A binder for this NUDIX domain-containing protein from Bacillota has to grip a largely polar surface. Loops rich in charged and amide side chains surround scattered leucines, prolines and a tyrosine, so the problem is to cover the nonpolar patches without stranding polar groups away from water.

Target sequence: MGYIQTIRKKVGHDRIVAVGAGVFVYQDRKVLLQKRKDNLCWALHGGIVEMGEEVEDAAKRELYEETGLVANKLELLGVFSGETRMYTYPNGDEVYLIGIVYVCNDFSGELIPETDETLELKWFDIDDLPQQISPPNIKPLESFVQFMKARSM

Starting binder, a 92-residue minibinder: SNDGLPPEEVKRRRDKAIERMEEVLEKMDKEIEEEFGNITPEEIEEALDKAVEEILEEVGDTPDLREYVQGVMKINLGLAEQNLELLRKAAQ

All structures and outcomes here are computed, with no affinity measurement behind them. At the start, binder helix 1 lies against target L40 and L119, while helix 3 runs from target P90 and N91 past N39 to Q131 and Q132.

## Mutant 1: R14L/D29L/G71L

Predicted affinity decreases with R14L/D29L/G71L, so the starting design remains the running best. The leucines at 29 and 71 settle against target Q132 and P90, while position 14 gives up a marginal contact with target D38. Elsewhere, binder N76 gains a hydrogen bond, but E22, L25 and E67 lose contact with target L119, L40 and N91 respectively, which may outweigh the gains.

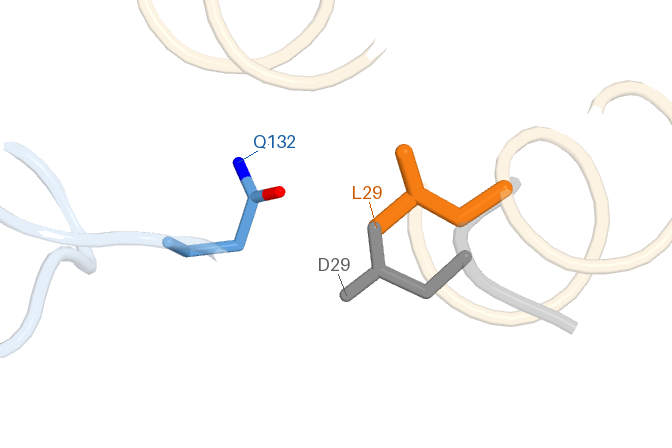
D29L beside target Q132, with the old side chain gray, the new one orange and the target residue blue. Dashes in these pictures mark polar contacts in a single prediction; some don't hold up in repeat predictions, and the text doesn't count them.

## Mutant 2: E22L/Y68F

E22L/Y68F improves the modelled interface and becomes the running best. In helix 1, L22 gives up a salt bridge to target K35 but rests against K35, L40 and L119. In helix 3, F68 loses the hydrogen bond to the target K37 backbone and stays against D38. Leucine plausibly suits the target's leucine patch better than a carboxylate does, though either substitution could be responsible.

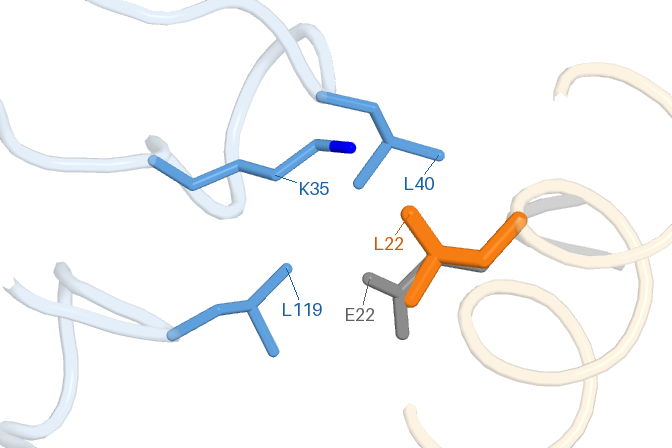
E22L with target K35, L40 and L119.

## Mutant 3: K50E/Q70E

K50E/Q70E is predicted to be tolerated, with no gain, and is not kept. Neither position, in helices 2 and 3 respectively, touches the target consistently before or after, which probably explains why the added negative charge matters little.

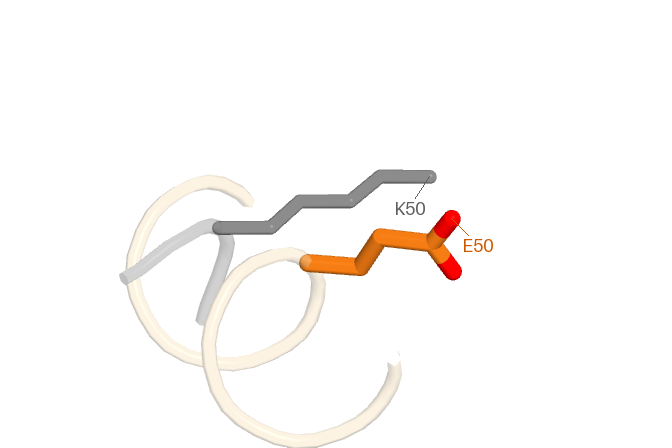
K50E, with no target residue near enough to draw.

## Mutant 4: M21F/E67P

M21F/E67P is far inferior by the score. Binder M21 had contacted target L40, and E67 target N91, but the mutant cannot be placed reliably on the target. Phenylalanine may crowd L40, or proline may distort helix 3.

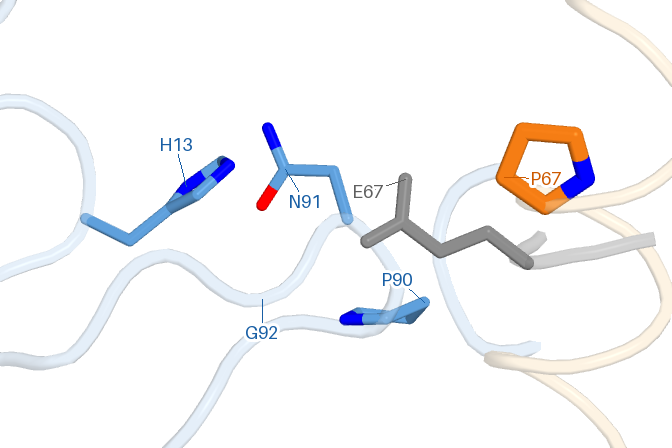
E67P with target H13, P90, N91 and G92.

## Mutant 5: M21I/N76V

With M21I/N76V, predicted affinity decreases sharply, and the binding geometry is again uncertain. Valine cannot reproduce the side-chain hydrogen bond from binder N76 to the target N39 backbone, and branched isoleucine may fit target L40 less well than flexible methionine. Their effects cannot be separated.

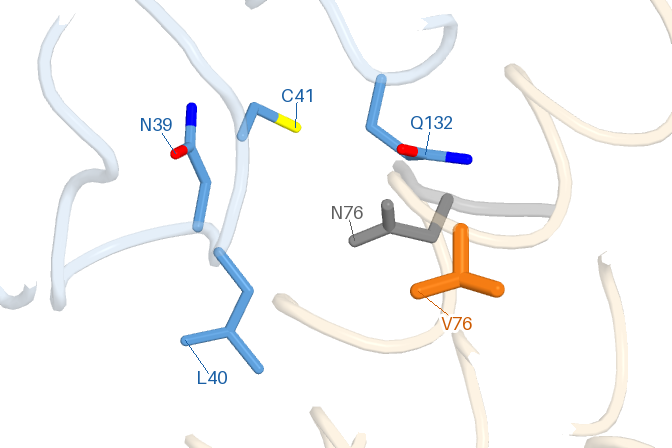
N76V, laid onto the earlier design's pose, with target N39, L40, C41 and Q132.

## Mutant 6: L79K

L79K alone is predicted to be severely damaging. Both side chains reach from helix 3 to target Q132, so the contacts do not explain the loss. A likely cost is partly burying a charge where leucine offered only hydrocarbon.

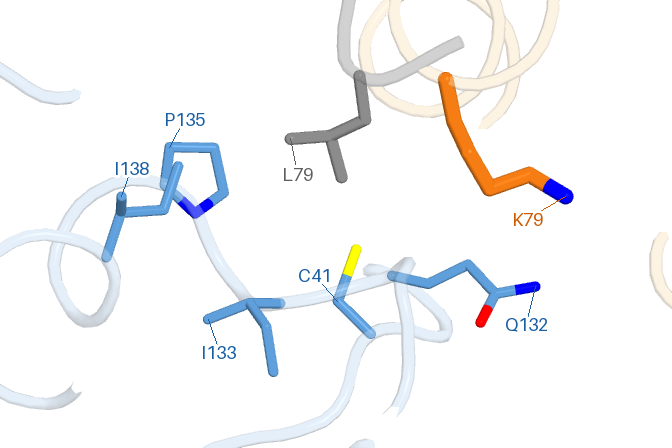
L79K with target C41, Q132, I133, P135 and I138.

## Mutant 7: E33I/L79V/Q82F

The modelled interface deteriorates greatly with E33I/L79V/Q82F. Yet I33 now meets target Q131, V79 touches P135 as well as Q132, F82 lies against I138, and binder N83 trades packing on Q131 for a hydrogen bond to its backbone. These contacts leave the result unexplained, although valine's weak preference for helices could contribute.

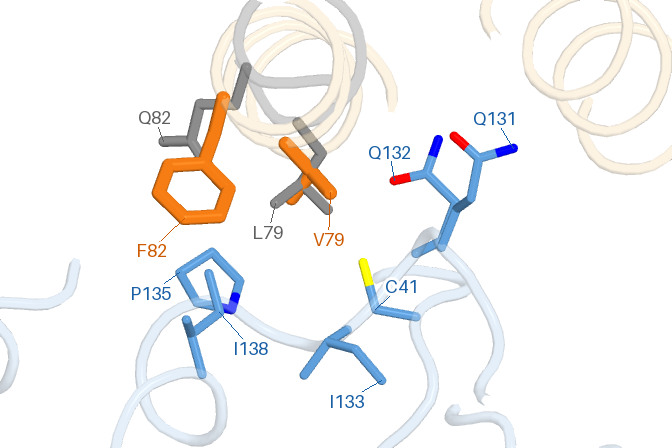
L79V and Q82F with target C41, Q131, Q132, I133, P135 and I138.

## Mutant 8: I18V

I18V is inferior to the running best by the score. This helix 1 position contacts target L40 and L119 with either residue. Valine is one carbon smaller and presumably fills the space beside those leucines less completely.

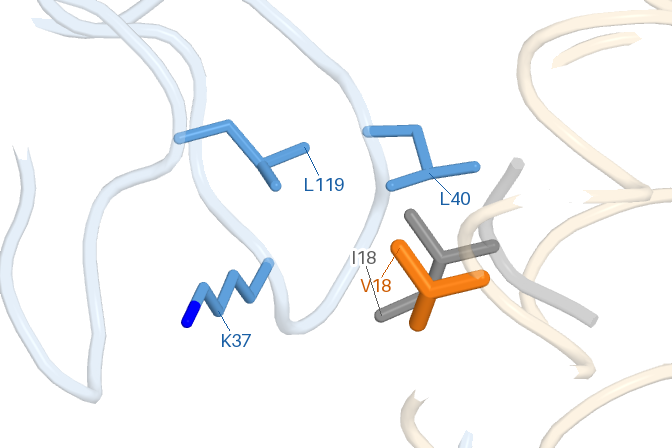
I18V with target K37, L40 and L119.

## Mutant 9: E67T

Predicted affinity increases with E67T, which joins E22L/Y68F in the running best. Threonine keeps glutamate's contact with target N91, so no new partner accounts for the gain. Removing a carboxylate from beside this loop may lower the cost of shedding water.

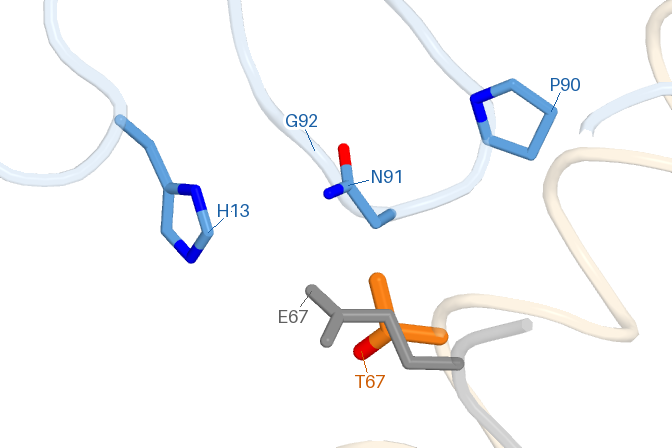
E67T with target H13, P90, N91 and G92.

## Mutant 10: N83W

N83W leaves predicted affinity about level and is set aside. Tryptophan, late in helix 3, leans on target Q131 just as asparagine does, and its larger ring finds no further partner.

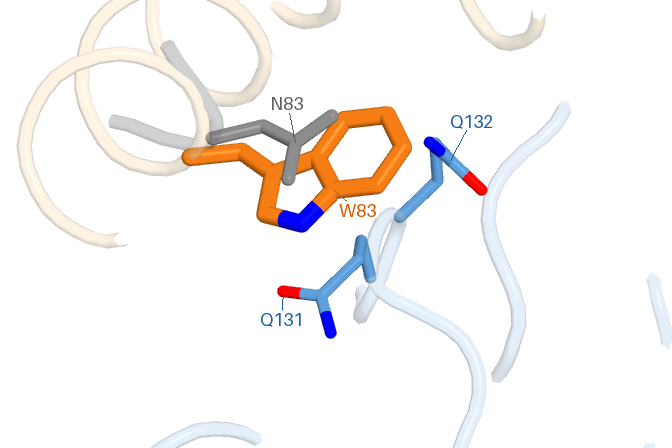
N83W with target Q131 and Q132.

## Mutant 11: P41A/I75Q/N83Y

P41A/I75Q/N83Y is predicted to be highly damaging. Binder position 41 has no lasting target contact, and Y83 stays on target Q131. Q75 gains a hydrogen bond to target Y87 but leaves P90, while binder I18 loses target L40. A polar amide among tyrosine and proline rings is a plausible cause, though it is not tested alone.

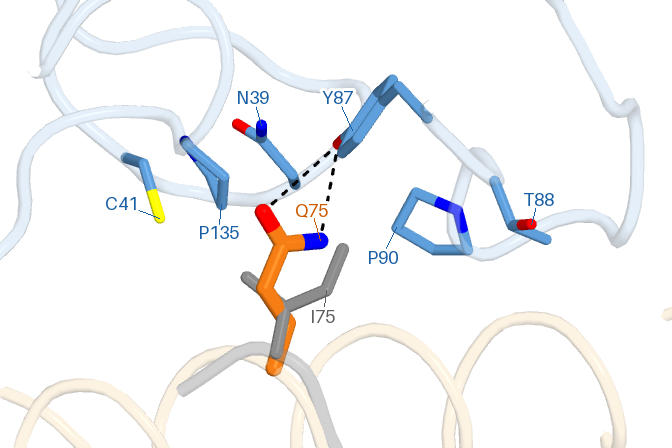
I75Q with target N39, C41, Y87, T88, P90 and P135.

## Mutant 12: L79F

The modelled interface deteriorates with L79F. The ring reaches target C41 and Q131 in addition to Q132, but binder I18 and L25 lose target L40, and binder D29 loses the hydrogen bond it makes to Q132 in the running best. The extra bulk may push helix 1 out of place.

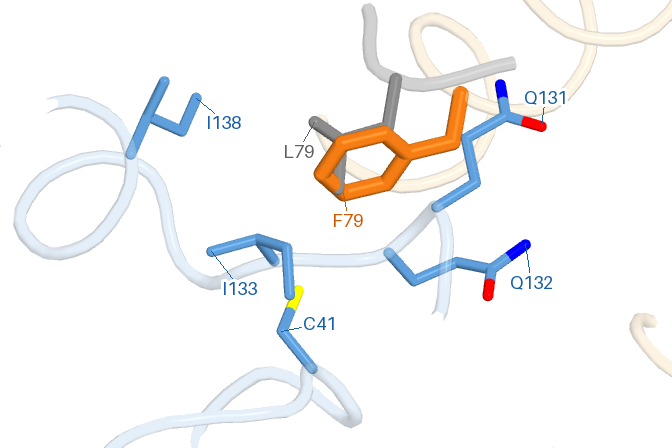
L79F with target C41, Q131, Q132, I133 and I138.

## Mutant 13: L25F/F68I/L79S

By the score, L25F/F68I/L79S is much inferior. F25 still meets target L40, I68 keeps P90 but exchanges D38 for N91, and S79 remains beside Q132. Binder L22 loses target L119, while N83 gains a hydrogen bond to Q131. Serine's lack of nonpolar surface would fit the other results at 79, but all three substitutions may contribute.

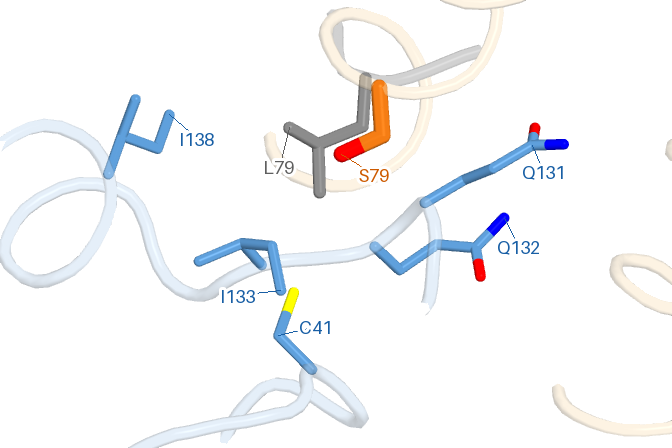
L79S with target C41, Q131, Q132, I133 and I138.

## Mutant 14: D29E/T67R/N83W

D29E/T67R/N83W is superior by the score and becomes the running best. E29 rests against target Q132 in place of aspartate's hydrogen bond, while R67 and W83 keep target N91 and Q131. Binder N76 now hydrogen-bonds to Q132 through both side chain and backbone, and L79 reaches target P135, although I18 loses L40. Since N83W was neutral alone, the gain probably involves the other substitutions, perhaps by freeing Q132 to pair with N76.

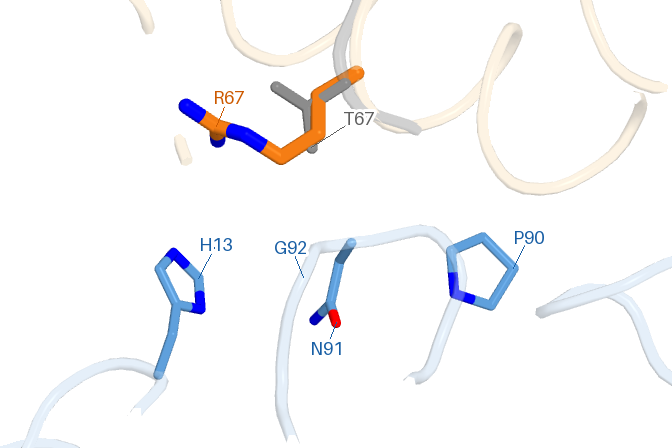
T67R with target H13, P90, N91 and G92.

## Mutant 15: I18Y/V72K/A80Q

Predicted affinity decreases steeply with I18Y/V72K/A80Q, and no dependable bound arrangement emerges. Previously, I18 touched target K37 and L119, V72 nestled among N39, L40 and P90, and A80 grazed Q132. Lysine at 72 may bury a charge in the middle of the interface, though added bulk at 18 or 80 could also interfere.

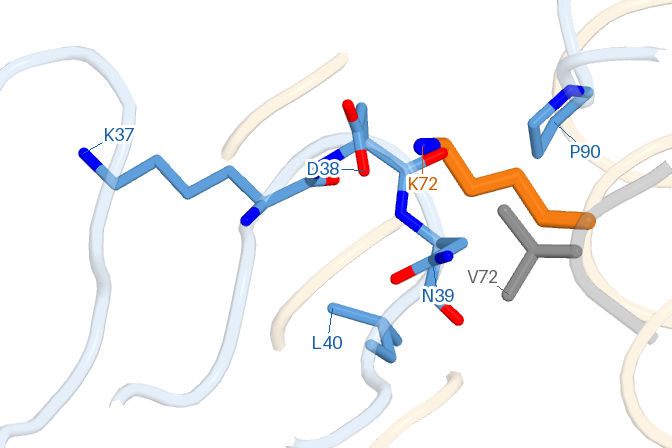
V72K, laid onto the earlier design's pose, with target K37, D38, N39, L40 and P90.

## Mutant 16: R67S/I75Y

R67S/I75Y makes the modelled interface deteriorate markedly. S67 only brushes target P90 and N91. Y75 hydrogen-bonds to target Y87 and S134 and reaches N39 and C41, but leaves P90. Binder F68 loses target D38 and P90, and the N76 backbone loses its bond to Q132, suggesting that helix 3 sits less snugly.

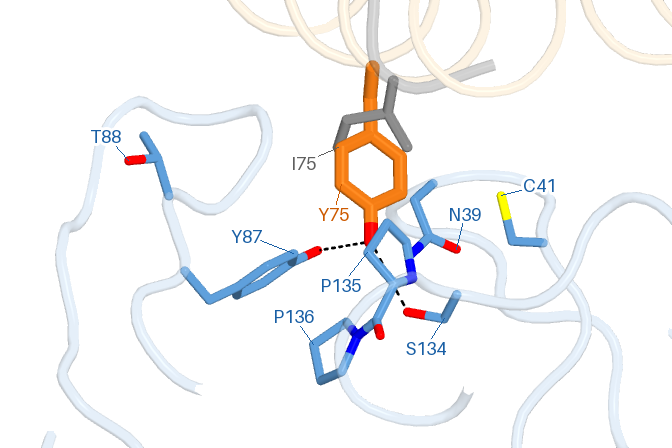
I75Y with target N39, C41, Y87, T88, S134, P135 and P136.

## The final design and what the site favors

The overall best is mutant 14, which carries E22L/D29E/E67R/Y68F/N83W relative to the start. It is far superior to the start by the score, and its interface is predicted with confidence.

Final sequence: SNDGLPPEEVKRRRDKAIERMLEVLEKMEKEIEEEFGNITPEEIEEALDKAVEEILEEVGDTPDLRRFVQGVMKINLGLAEQWLELLRKAAQ

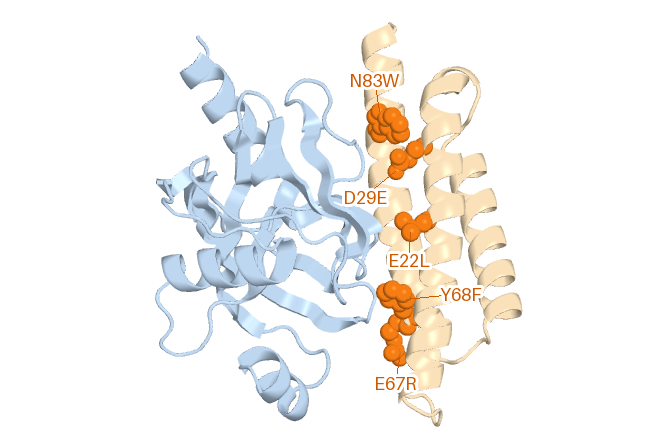
The final complex, with the target pale blue, the binder pale orange and side chains that differ from the start as orange spheres.

The predictions favor a nonpolar face on helix 1, with binder I18, M21, L22 and L25 covering target L40 and L119. On helix 3, they favor F68 against target D38 and P90, followed by medium-sized aliphatic residues: V72 by L40 and P90, I75 among Y87, P90 and P135, and L79 by Q132 and P135. Binder N76 supplies the polar anchor, bonding to the target N39 backbone and Q132. The edges allow more variety: threonine outperforms glutamate at 67, arginine serves there in combination, and 83 accepts asparagine or tryptophan.

Single substitutions argue against shortening I18 or placing lysine or phenylalanine at 79. Combined substitutions warn, less specifically, against replacing M21 or N76, charging position 72, or making 75 polar or bulky. New contacts and hydrogen bonds do not by themselves raise predicted affinity, so each should be weighed against the packing it displaces.